Side-chain swaps in a nanobody against a PqqD family protein

The target is a PqqD family protein from Microbacterium.

Target sequence: MSSRYAIAPEVAWVDGTDGGRAQSIAYIARLDTAQLFELKDAAWLIWVLLDEGIDTADALRTEVDTLDAVVDFGPDGIEGFLSALEQTGLLVAA

Starting nanobody, numbered sequentially along the chain: QVQLVETGGGLVQPGGSLKLSCAASGSDIRSYTMGWYRQAPGKQRELVATMYYDIILDSEDSVKGRFTISRDNAKNTVYLQMNSLKPEDTAVYYCNARLIRDPGLEYWGQGTQVTVSS

Structure prediction before any mutation:
Amino acid sequence: MSSRYAIAPEVAWVDGTDGGRAQSIAYIARLDTAQLFELKDAAWLIWVLLDEGIDTADALRTEVDTLDAVVDFGPDGIEGFLSALEQTGLLVAA
Amino acid sequence: QVQLVETGGGLVQPGGSLKLSCAASGSDIRSYTMGWYRQAPGKQRELVATMYYDIILDSEDSVKGRFTISRDNAKNTVYLQMNSLKPEDTAVYYCNARLIRDPGLEYWGQGTQVTVSS
């Protein structure tokens, strides 16, 4: 059973692909702490899918497979990456 | 049990550079969120940068282009490249490891002093 995650309510972000740019980067800010983050490539893809409402590791993995994308988040996989984002305050358990 | 040993601190003039190292033993750092924190005298410890696997997760000075976290998996070591140093960067710098699947398992090094002074 996979945990559900939501983007934290104090987070704002912009997609680096907006406006015709070919850069897979999410520019993210925690508005409560003024901390800034950049998520690139595979991390950007997962973030965009989270924003679209795909909110569990299993659902994300399925969508990545559907998109024929290749992601590598080390031995702890997508679950590890989601936990890391929660630890930084970008995600909360839903 | 994970042991973390920081090296590379020292005295440097404003505008200078230092590269900190954090050598880990006892476990593979790929299973940890690795981070650098700093604490100036009389202030709370603050996050400088974190990294999970090859992904940089925190961005204060690293987003601003002065400090960059990196790692060498073969040496089980995490680095902090510190450029354009300012007196305000004077602090004890600590390496941190938090196990990704059990965040209550957290380890700290003893710290390395960085002093930026003319």

Every structure and effect described here comes from a computer prediction of the interface, not from a measurement.

The first design makes two swaps in the nanobody's CDR2 loop, Tyr53Arg and Asp58Gly. The predicted outcome is a loss in target engagement. Both make the loop more positive, but neither this design nor the starting one docks reliably, so no contact explains the loss. The starting nanobody remains the incumbent, the best design so far.

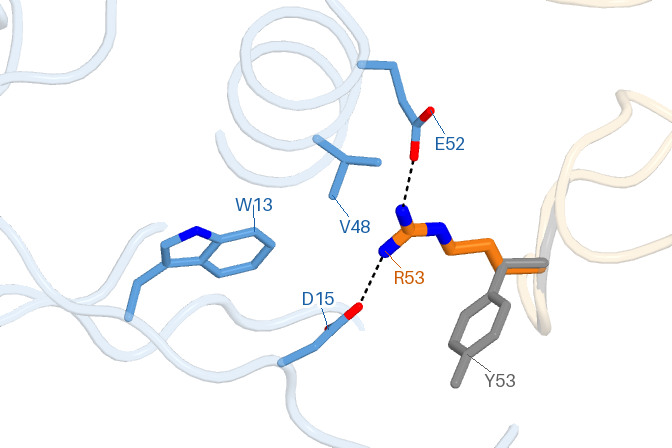
Tyr53Arg, with the old binder laid onto the new pose, the old side chain gray, the new one orange, and target Trp13, Asp15, Val48 and Glu52 blue. Here and below, any dashes link polar atoms that lie close in one sampled model; the text goes by what most predictions agree on, which may be fewer bonds.

With Tyr52Leu, also in CDR2, the modelled interaction is undermined. An aromatic ring gives way to a smaller, branched side chain, but the placement on the target stays uncertain.

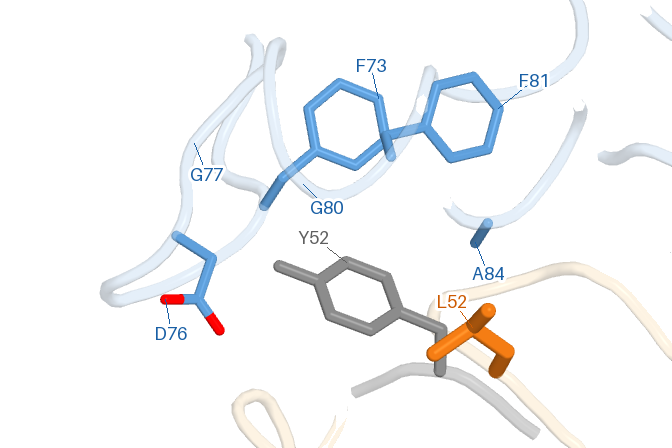
Tyr52Leu near target Phe73, Gly80, Phe81 and Ala84.

When Arg98Gly and Ile100Gln enter the incumbent's CDR3, predicted binding declines. A positive charge and a hydrophobic side chain go together, and their effects cannot be separated.

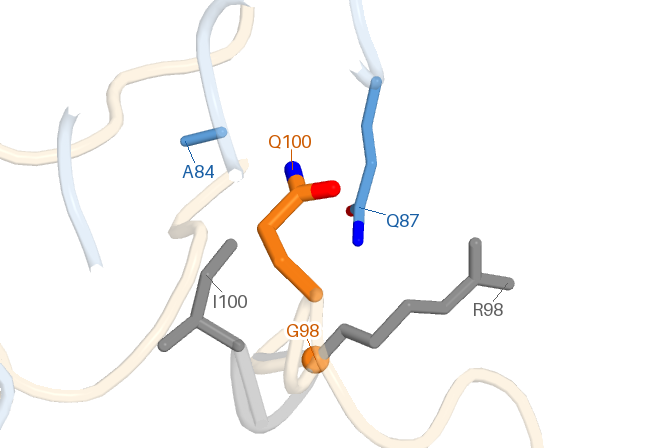
Arg98Gly and Ile100Gln near target Ala84 and Gln87, with the old binder laid onto the new pose.

Ile100Leu, on its own, weakens predicted affinity. It only moves a branch point, which hints that shape matters here, though no dependable pose confirms this.

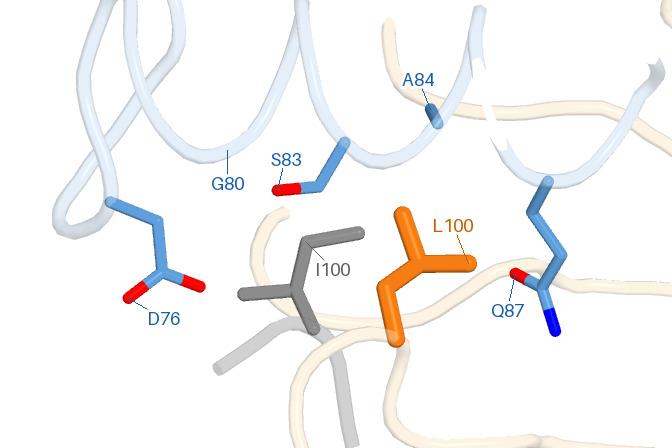
Ile100Leu near target Asp76, Gly80, Ser83, Ala84 and Gln87.

The expected effect of Ser31Gln on affinity is detrimental. The longer polar side chain in CDR1 leaves the docking unresolved, and the cause is unclear.

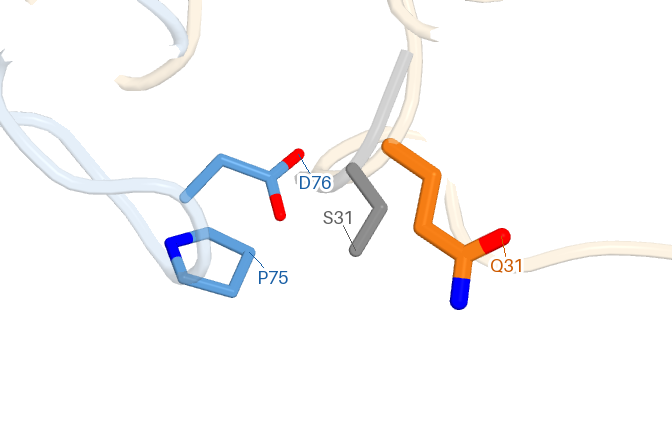
Ser31Gln beside target Pro75 and Asp76.

For Ile55Gly, the computed outcome is a loss of engagement. The swap strips a hydrophobic side chain from CDR2, again with no trustworthy contacts to compare.

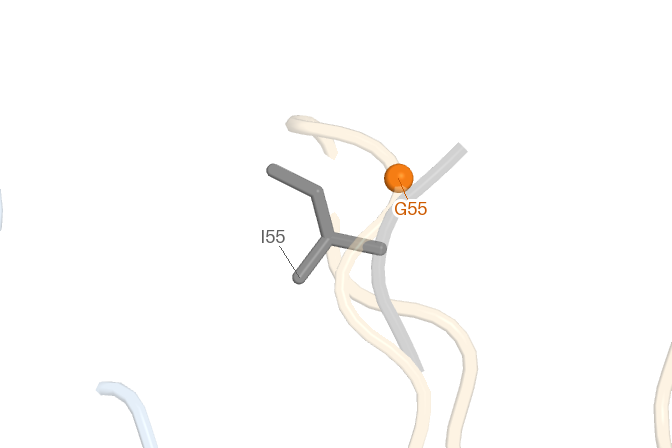
Ile55Gly, with the old binder laid onto the new pose and no target residue near enough to draw.

Due to Arg30Ser in CDR1 and Arg98Asp in CDR3, the predicted interaction is weakened. The pair makes the nanobody more negative, but without a settled pose it is unclear whether charge is responsible.

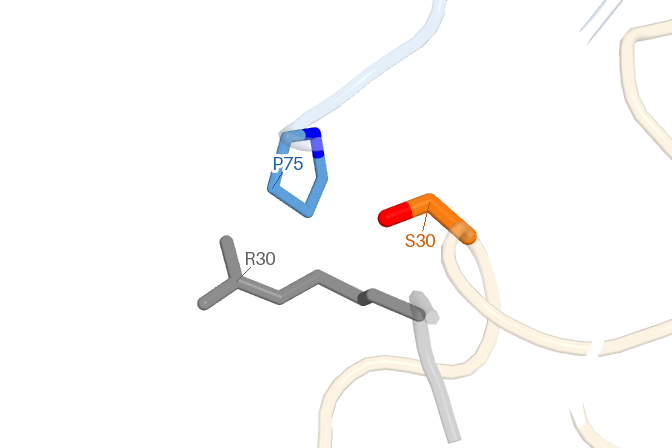
Arg30Ser beside target Pro75.

When Tyr53Asn is introduced, modelled binding declines. A small amide replaces the CDR2 ring, and the complex is still too uncertain to interpret.

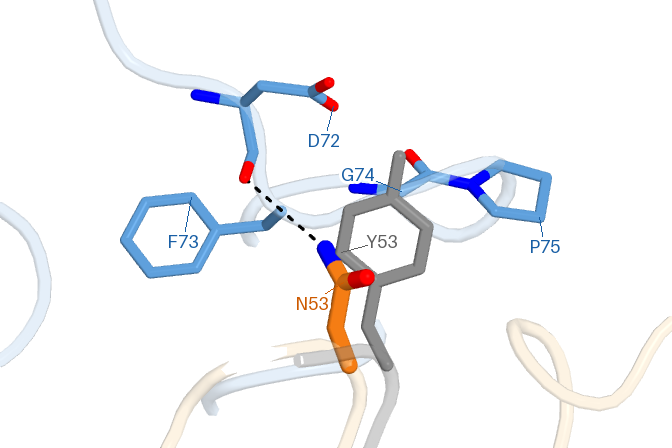
Tyr53Asn near target Asp72, Phe73, Gly74 and Pro75.

Asp58Tyr greatly improves predicted affinity. The nanobody now takes a credible pose, with the new CDR2 tyrosine resting against Gln35 and Phe37 on a strand of the target. An aromatic ring probably suits this surface better than a carboxylate, which is costly to remove from water. This design becomes the incumbent.

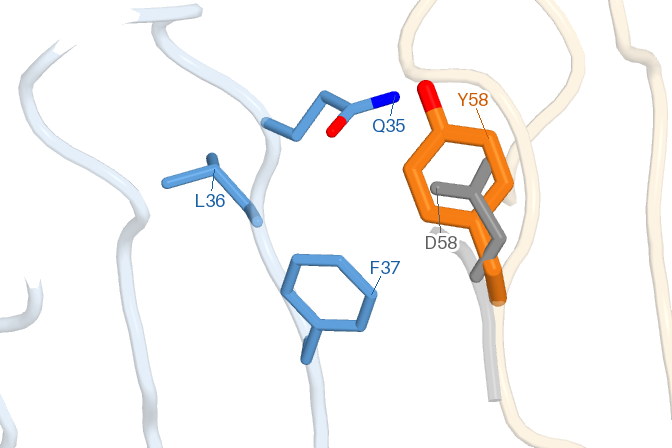
Asp58Tyr beside target Gln35, Leu36 and Phe37.

The computed effect of Leu99Arg on affinity is strongly detrimental. This CDR3 leucine only grazes target Gln87, yet with arginine the nanobody no longer docks reliably. So slight a contact does not explain the drop; perhaps the leucine supports the loop's shape.

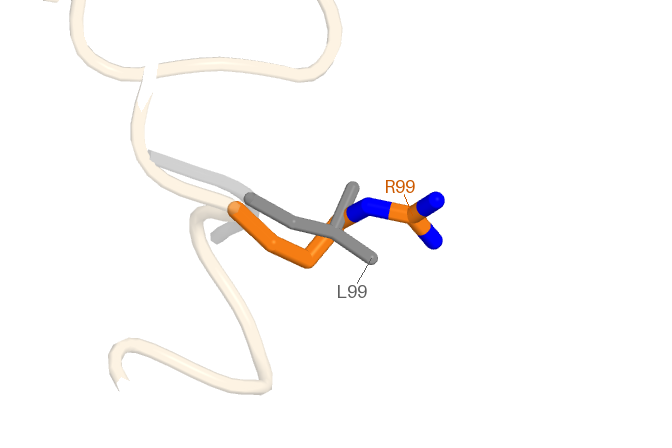
Leu99Arg, laid onto the earlier design's pose, with no target residue near enough to draw.

The predicted outcome of Tyr58Arg is a large loss of engagement. The ring that lies against target Gln35 and Phe37 is removed, and the pose becomes uncertain again. Both aspartate and arginine fare far worse than tyrosine, suggesting that ring packing matters more than simply removing a negative charge.

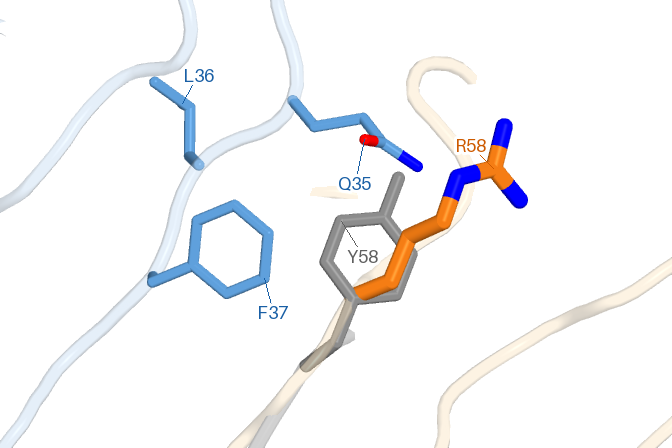
Tyr58Arg beside target Gln35, Leu36 and Phe37.

Due to Leu57Asn in CDR2, the modelled interaction is greatly reinforced. Leucine only brushes target Phe37, Phe81, Ala84, Leu85 and Thr88, whereas asparagine settles against Phe37 and the pose shifts. Nanobody Tyr53 now meets target Phe81, and nanobody Asp54 lies against target Lys40, their backbones joined by a hydrogen bond. In exchange, nanobody Arg30 leaves target Pro75, and nanobody Thr33 and Tyr52 lose their respective hydrogen bonds to target Gln87 and the Phe73 backbone. The benefit plausibly comes from reseating CDR2 along the target's strand. The new incumbent carries Leu57Asn and Asp58Tyr.

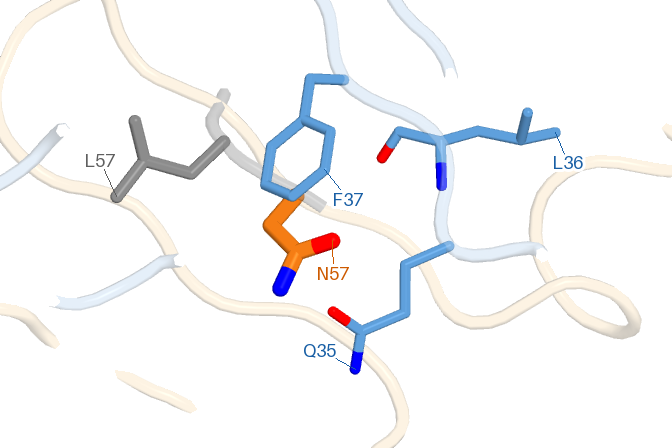
Leu57Asn near target Gln35, Leu36 and Phe37, with the old binder laid onto the new pose.

When Tyr52Gln enters this incumbent, predicted binding declines sharply. The tyrosine covers Gly80, Phe81 and Ala84 on a target helix, while glutamine only skims Ala84 and Gln87. The pose moves: nanobody Ile55 trades target Leu39 and Ala43 for Ala84, and nanobody Tyr53 leaves target Gly74, reaching Ala84 and hydrogen bonding to Asp76. Glycine and alanine leave a flat patch on a helix, which a broad ring probably covers better than a flexible polar chain.

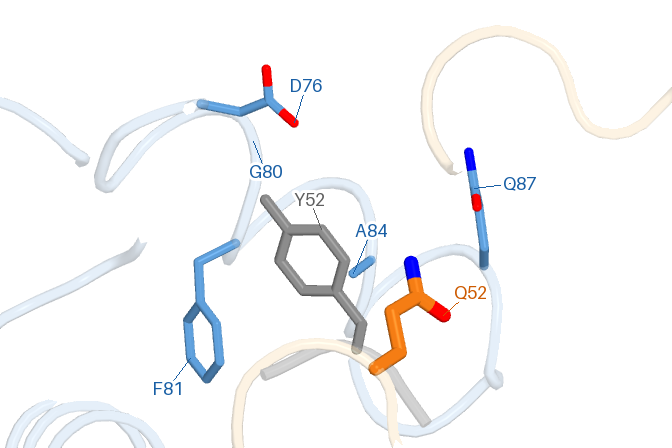
Tyr52Gln near target Gly80, Phe81, Ala84 and Gln87.

Together, Ser31Thr and Ile100Tyr greatly weaken expected affinity. In CDR1, position 31 loses a faint contact with target Asp76. In CDR3, isoleucine sits against target Asp76, Gly80, Ser83 and Ala84, with backbone hydrogen bonds to Ser83 and Gln87. Tyrosine adds a hydrogen bond to Asp76 but gives up the Ala84 contact and the bond to Ser83. Nanobody Tyr53 gains target Pro75, but nanobody Tyr52 loses target Gly80, and nanobody Ile55 loses target Leu39 and Ala43. The bulky ring may be disturbing the fit, though this design cannot apportion the blame.

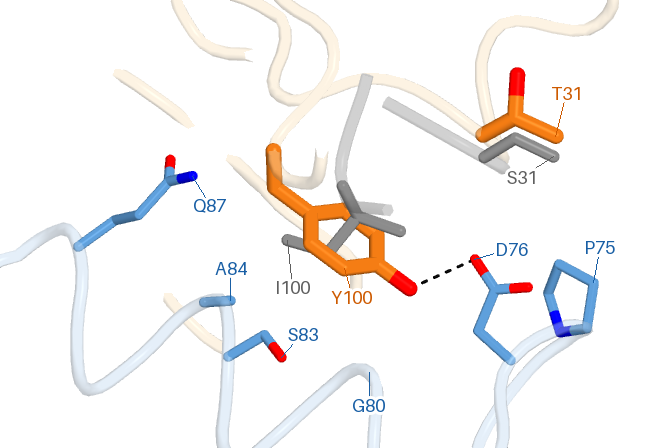
Ser31Thr and Ile100Tyr near target Pro75, Asp76, Gly80, Ser83, Ala84 and Gln87.

The predicted effect of Ile100Phe alone on affinity is strongly detrimental. Like tyrosine, phenylalanine loses target Ala84 and the backbone hydrogen bond to Ser83, and nanobody Pro103 also comes away from target Gln87. The repeated pattern suggests that a ring fits this part of the helix less well than compact, branched isoleucine.

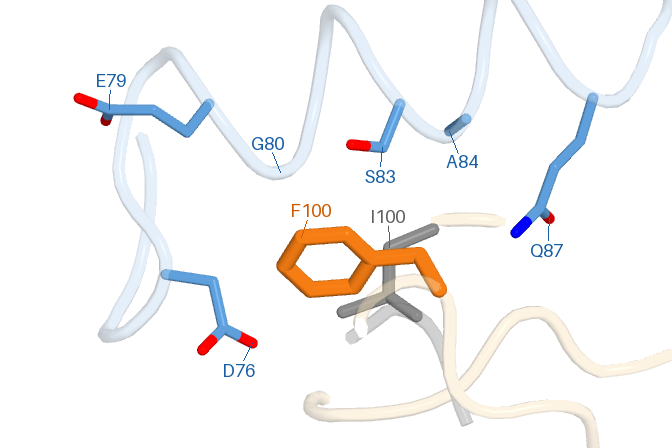
Ile100Phe near target Asp76, Gly80, Ser83, Ala84 and Gln87.

For Thr33Leu in CDR1 with Asp54Gly in CDR2, the computed outcome is improved engagement. Threonine hardly reaches target Gln87, while leucine rests on both Gln87 and Thr88. Glycine keeps the backbone hydrogen bond with target Lys40 and removes a negative charge close to target Asp41. The aspartate's packing against Lys40 is lost, but nanobody Ile56 now lies there. Added packing, reduced repulsion or both could account for the gain, and both swaps pass into the new incumbent.

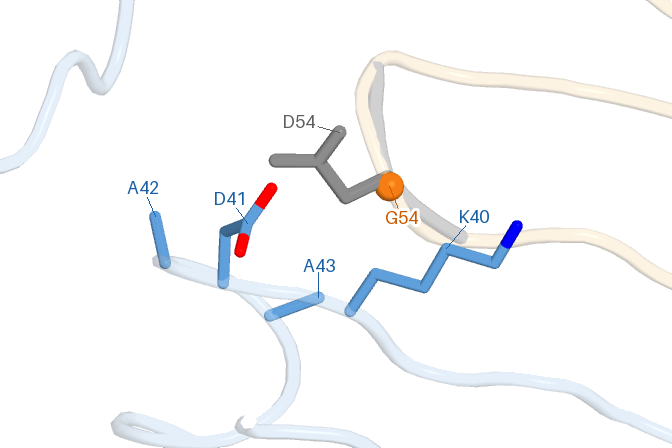
Asp54Gly near target Lys40, Asp41, Ala42 and Ala43.

Due to Leu33Lys and Tyr58Asp, the modelled interaction is severely undermined. Position 33 leaves target Gln87 and Thr88 for a glancing contact with Asp68. Position 58, whose backbone pairs with target Leu36 in the incumbent, keeps no stable contact. As the pose shifts, nanobody Ile55 loses target Leu39, nanobody Asn57 loses a hydrogen bond to target Gln35, and Lys64 in the nanobody framework loses its salt bridge with target Glu38. Both swaps put charges where uncharged residues meet the target, and the earlier results at position 58 suggest that aspartate is at least partly responsible.

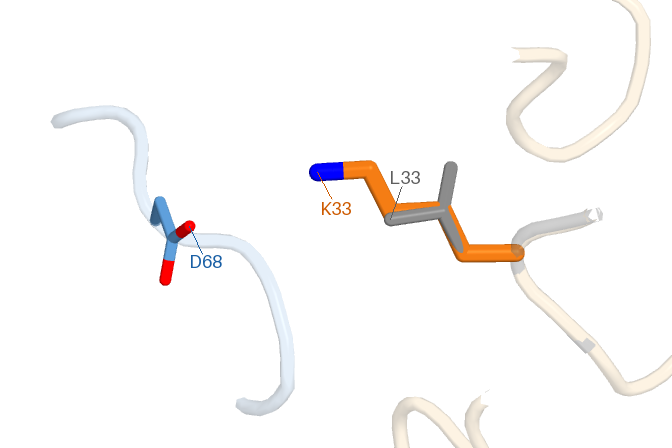
Leu33Lys near target Asp68, with the old binder laid onto the new pose.

When Asn57Leu and Arg101Gly are introduced, predicted binding falls steeply. Leucine still contacts target Phe37 but cannot make the amide's hydrogen bond to Gln35. In CDR3, glycine gains a backbone hydrogen bond to target Gln87 but forfeits the arginine's packing and salt bridge with Asp76. Nanobody Leu33, Tyr53 and Ile56 lose target Gln87, Phe81 and Lys40, respectively, and new contacts from nanobody Arg30 and Ser31 to target Pro75 and Asp76 evidently do not compensate. Because leucine has already fared worse at position 57, the arginine's own worth remains uncertain.

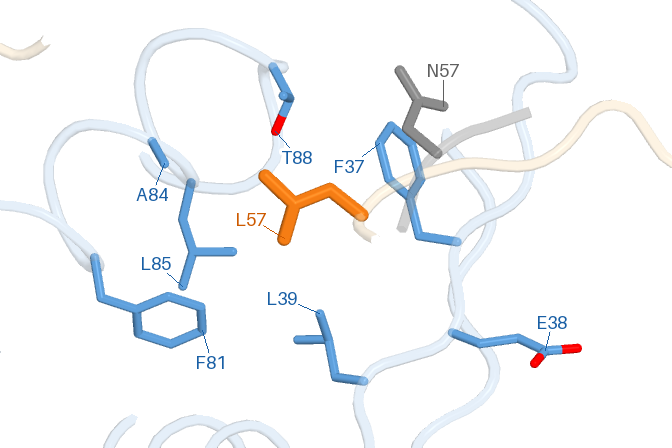
Asn57Leu near target Phe37, Leu39, Phe81, Ala84, Leu85 and Thr88.

Arg98Thr leaves predicted affinity about as it is. Either side chain makes only marginal contact with target Gln87, so this CDR3 position probably contributes little directly in this pose. The incumbent stays, with its arginine.

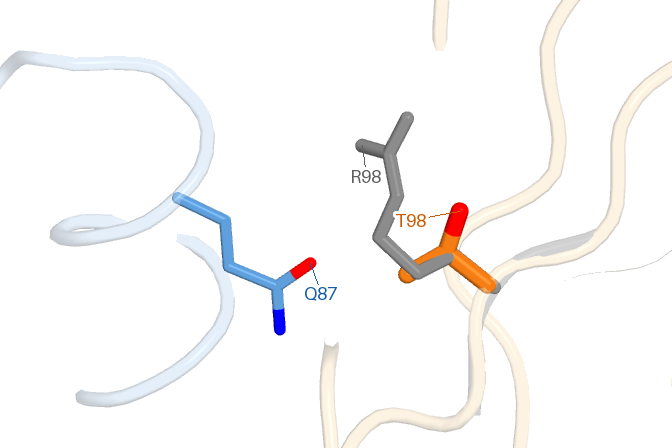
Arg98Thr beside target Gln87.

The best design overall carries Thr33Leu, Asp54Gly, Leu57Asn and Asp58Tyr. Its interface is modelled with confidence, and it is predicted to bind far better than the starting nanobody.

Final sequence: QVQLVETGGGLVQPGGSLKLSCAASGSDIRSYLMGWYRQAPGKQRELVATMYYGIINYSEDSVKGRFTISRDNAKNTVYLQMNSLKPEDTAVYYCNARLIRDPGLEYWGQGTQVTVSS

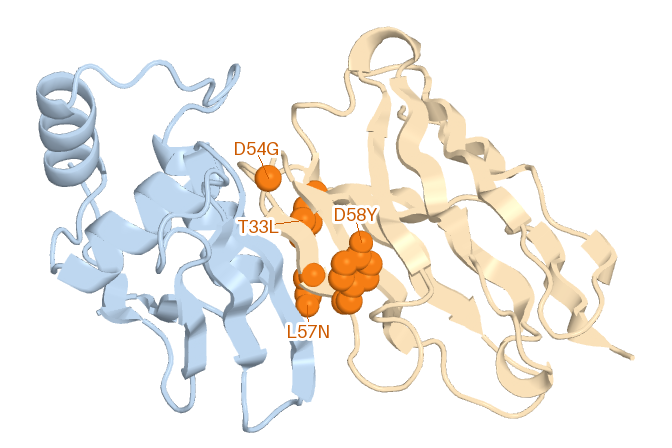
The whole final complex, with the target pale blue, the nanobody pale orange and the side chains that differ from the start as orange spheres.

The predictions favor a binder that lays CDR2 along the target's strand, with the backbones of binder positions 54, 56 and 58 bonded to those of target Lys40, Glu38 and Leu36. The clearest side-chain preferences here are an aromatic tyrosine at 58 and a small polar asparagine at 57, which meets target Gln35 and Phe37. Binder Lys64 adds a salt bridge to target Glu38, and hydrophobic binder Ile55 sits among target Leu39, Ala43, Phe81 and Leu85.

Against the target's helix, the predictions favor a ring at binder position 52, over Gly80, Phe81 and Ala84, and a compact isoleucine at 100. Binder Tyr53 and Pro103 extend the packing, and binder Arg101 pairs with target Asp76. Leucine at 33 and glycine at 54 are favored as a pair, with neither tested alone.

The changes to avoid, by these predictions, are a charge at 58, leucine at 57, glutamine at 52, arginine at 99 and an aromatic ring at 100. With less certainty, the same goes for lysine at 33, glycine at 101 and an acidic side chain near target Asp41.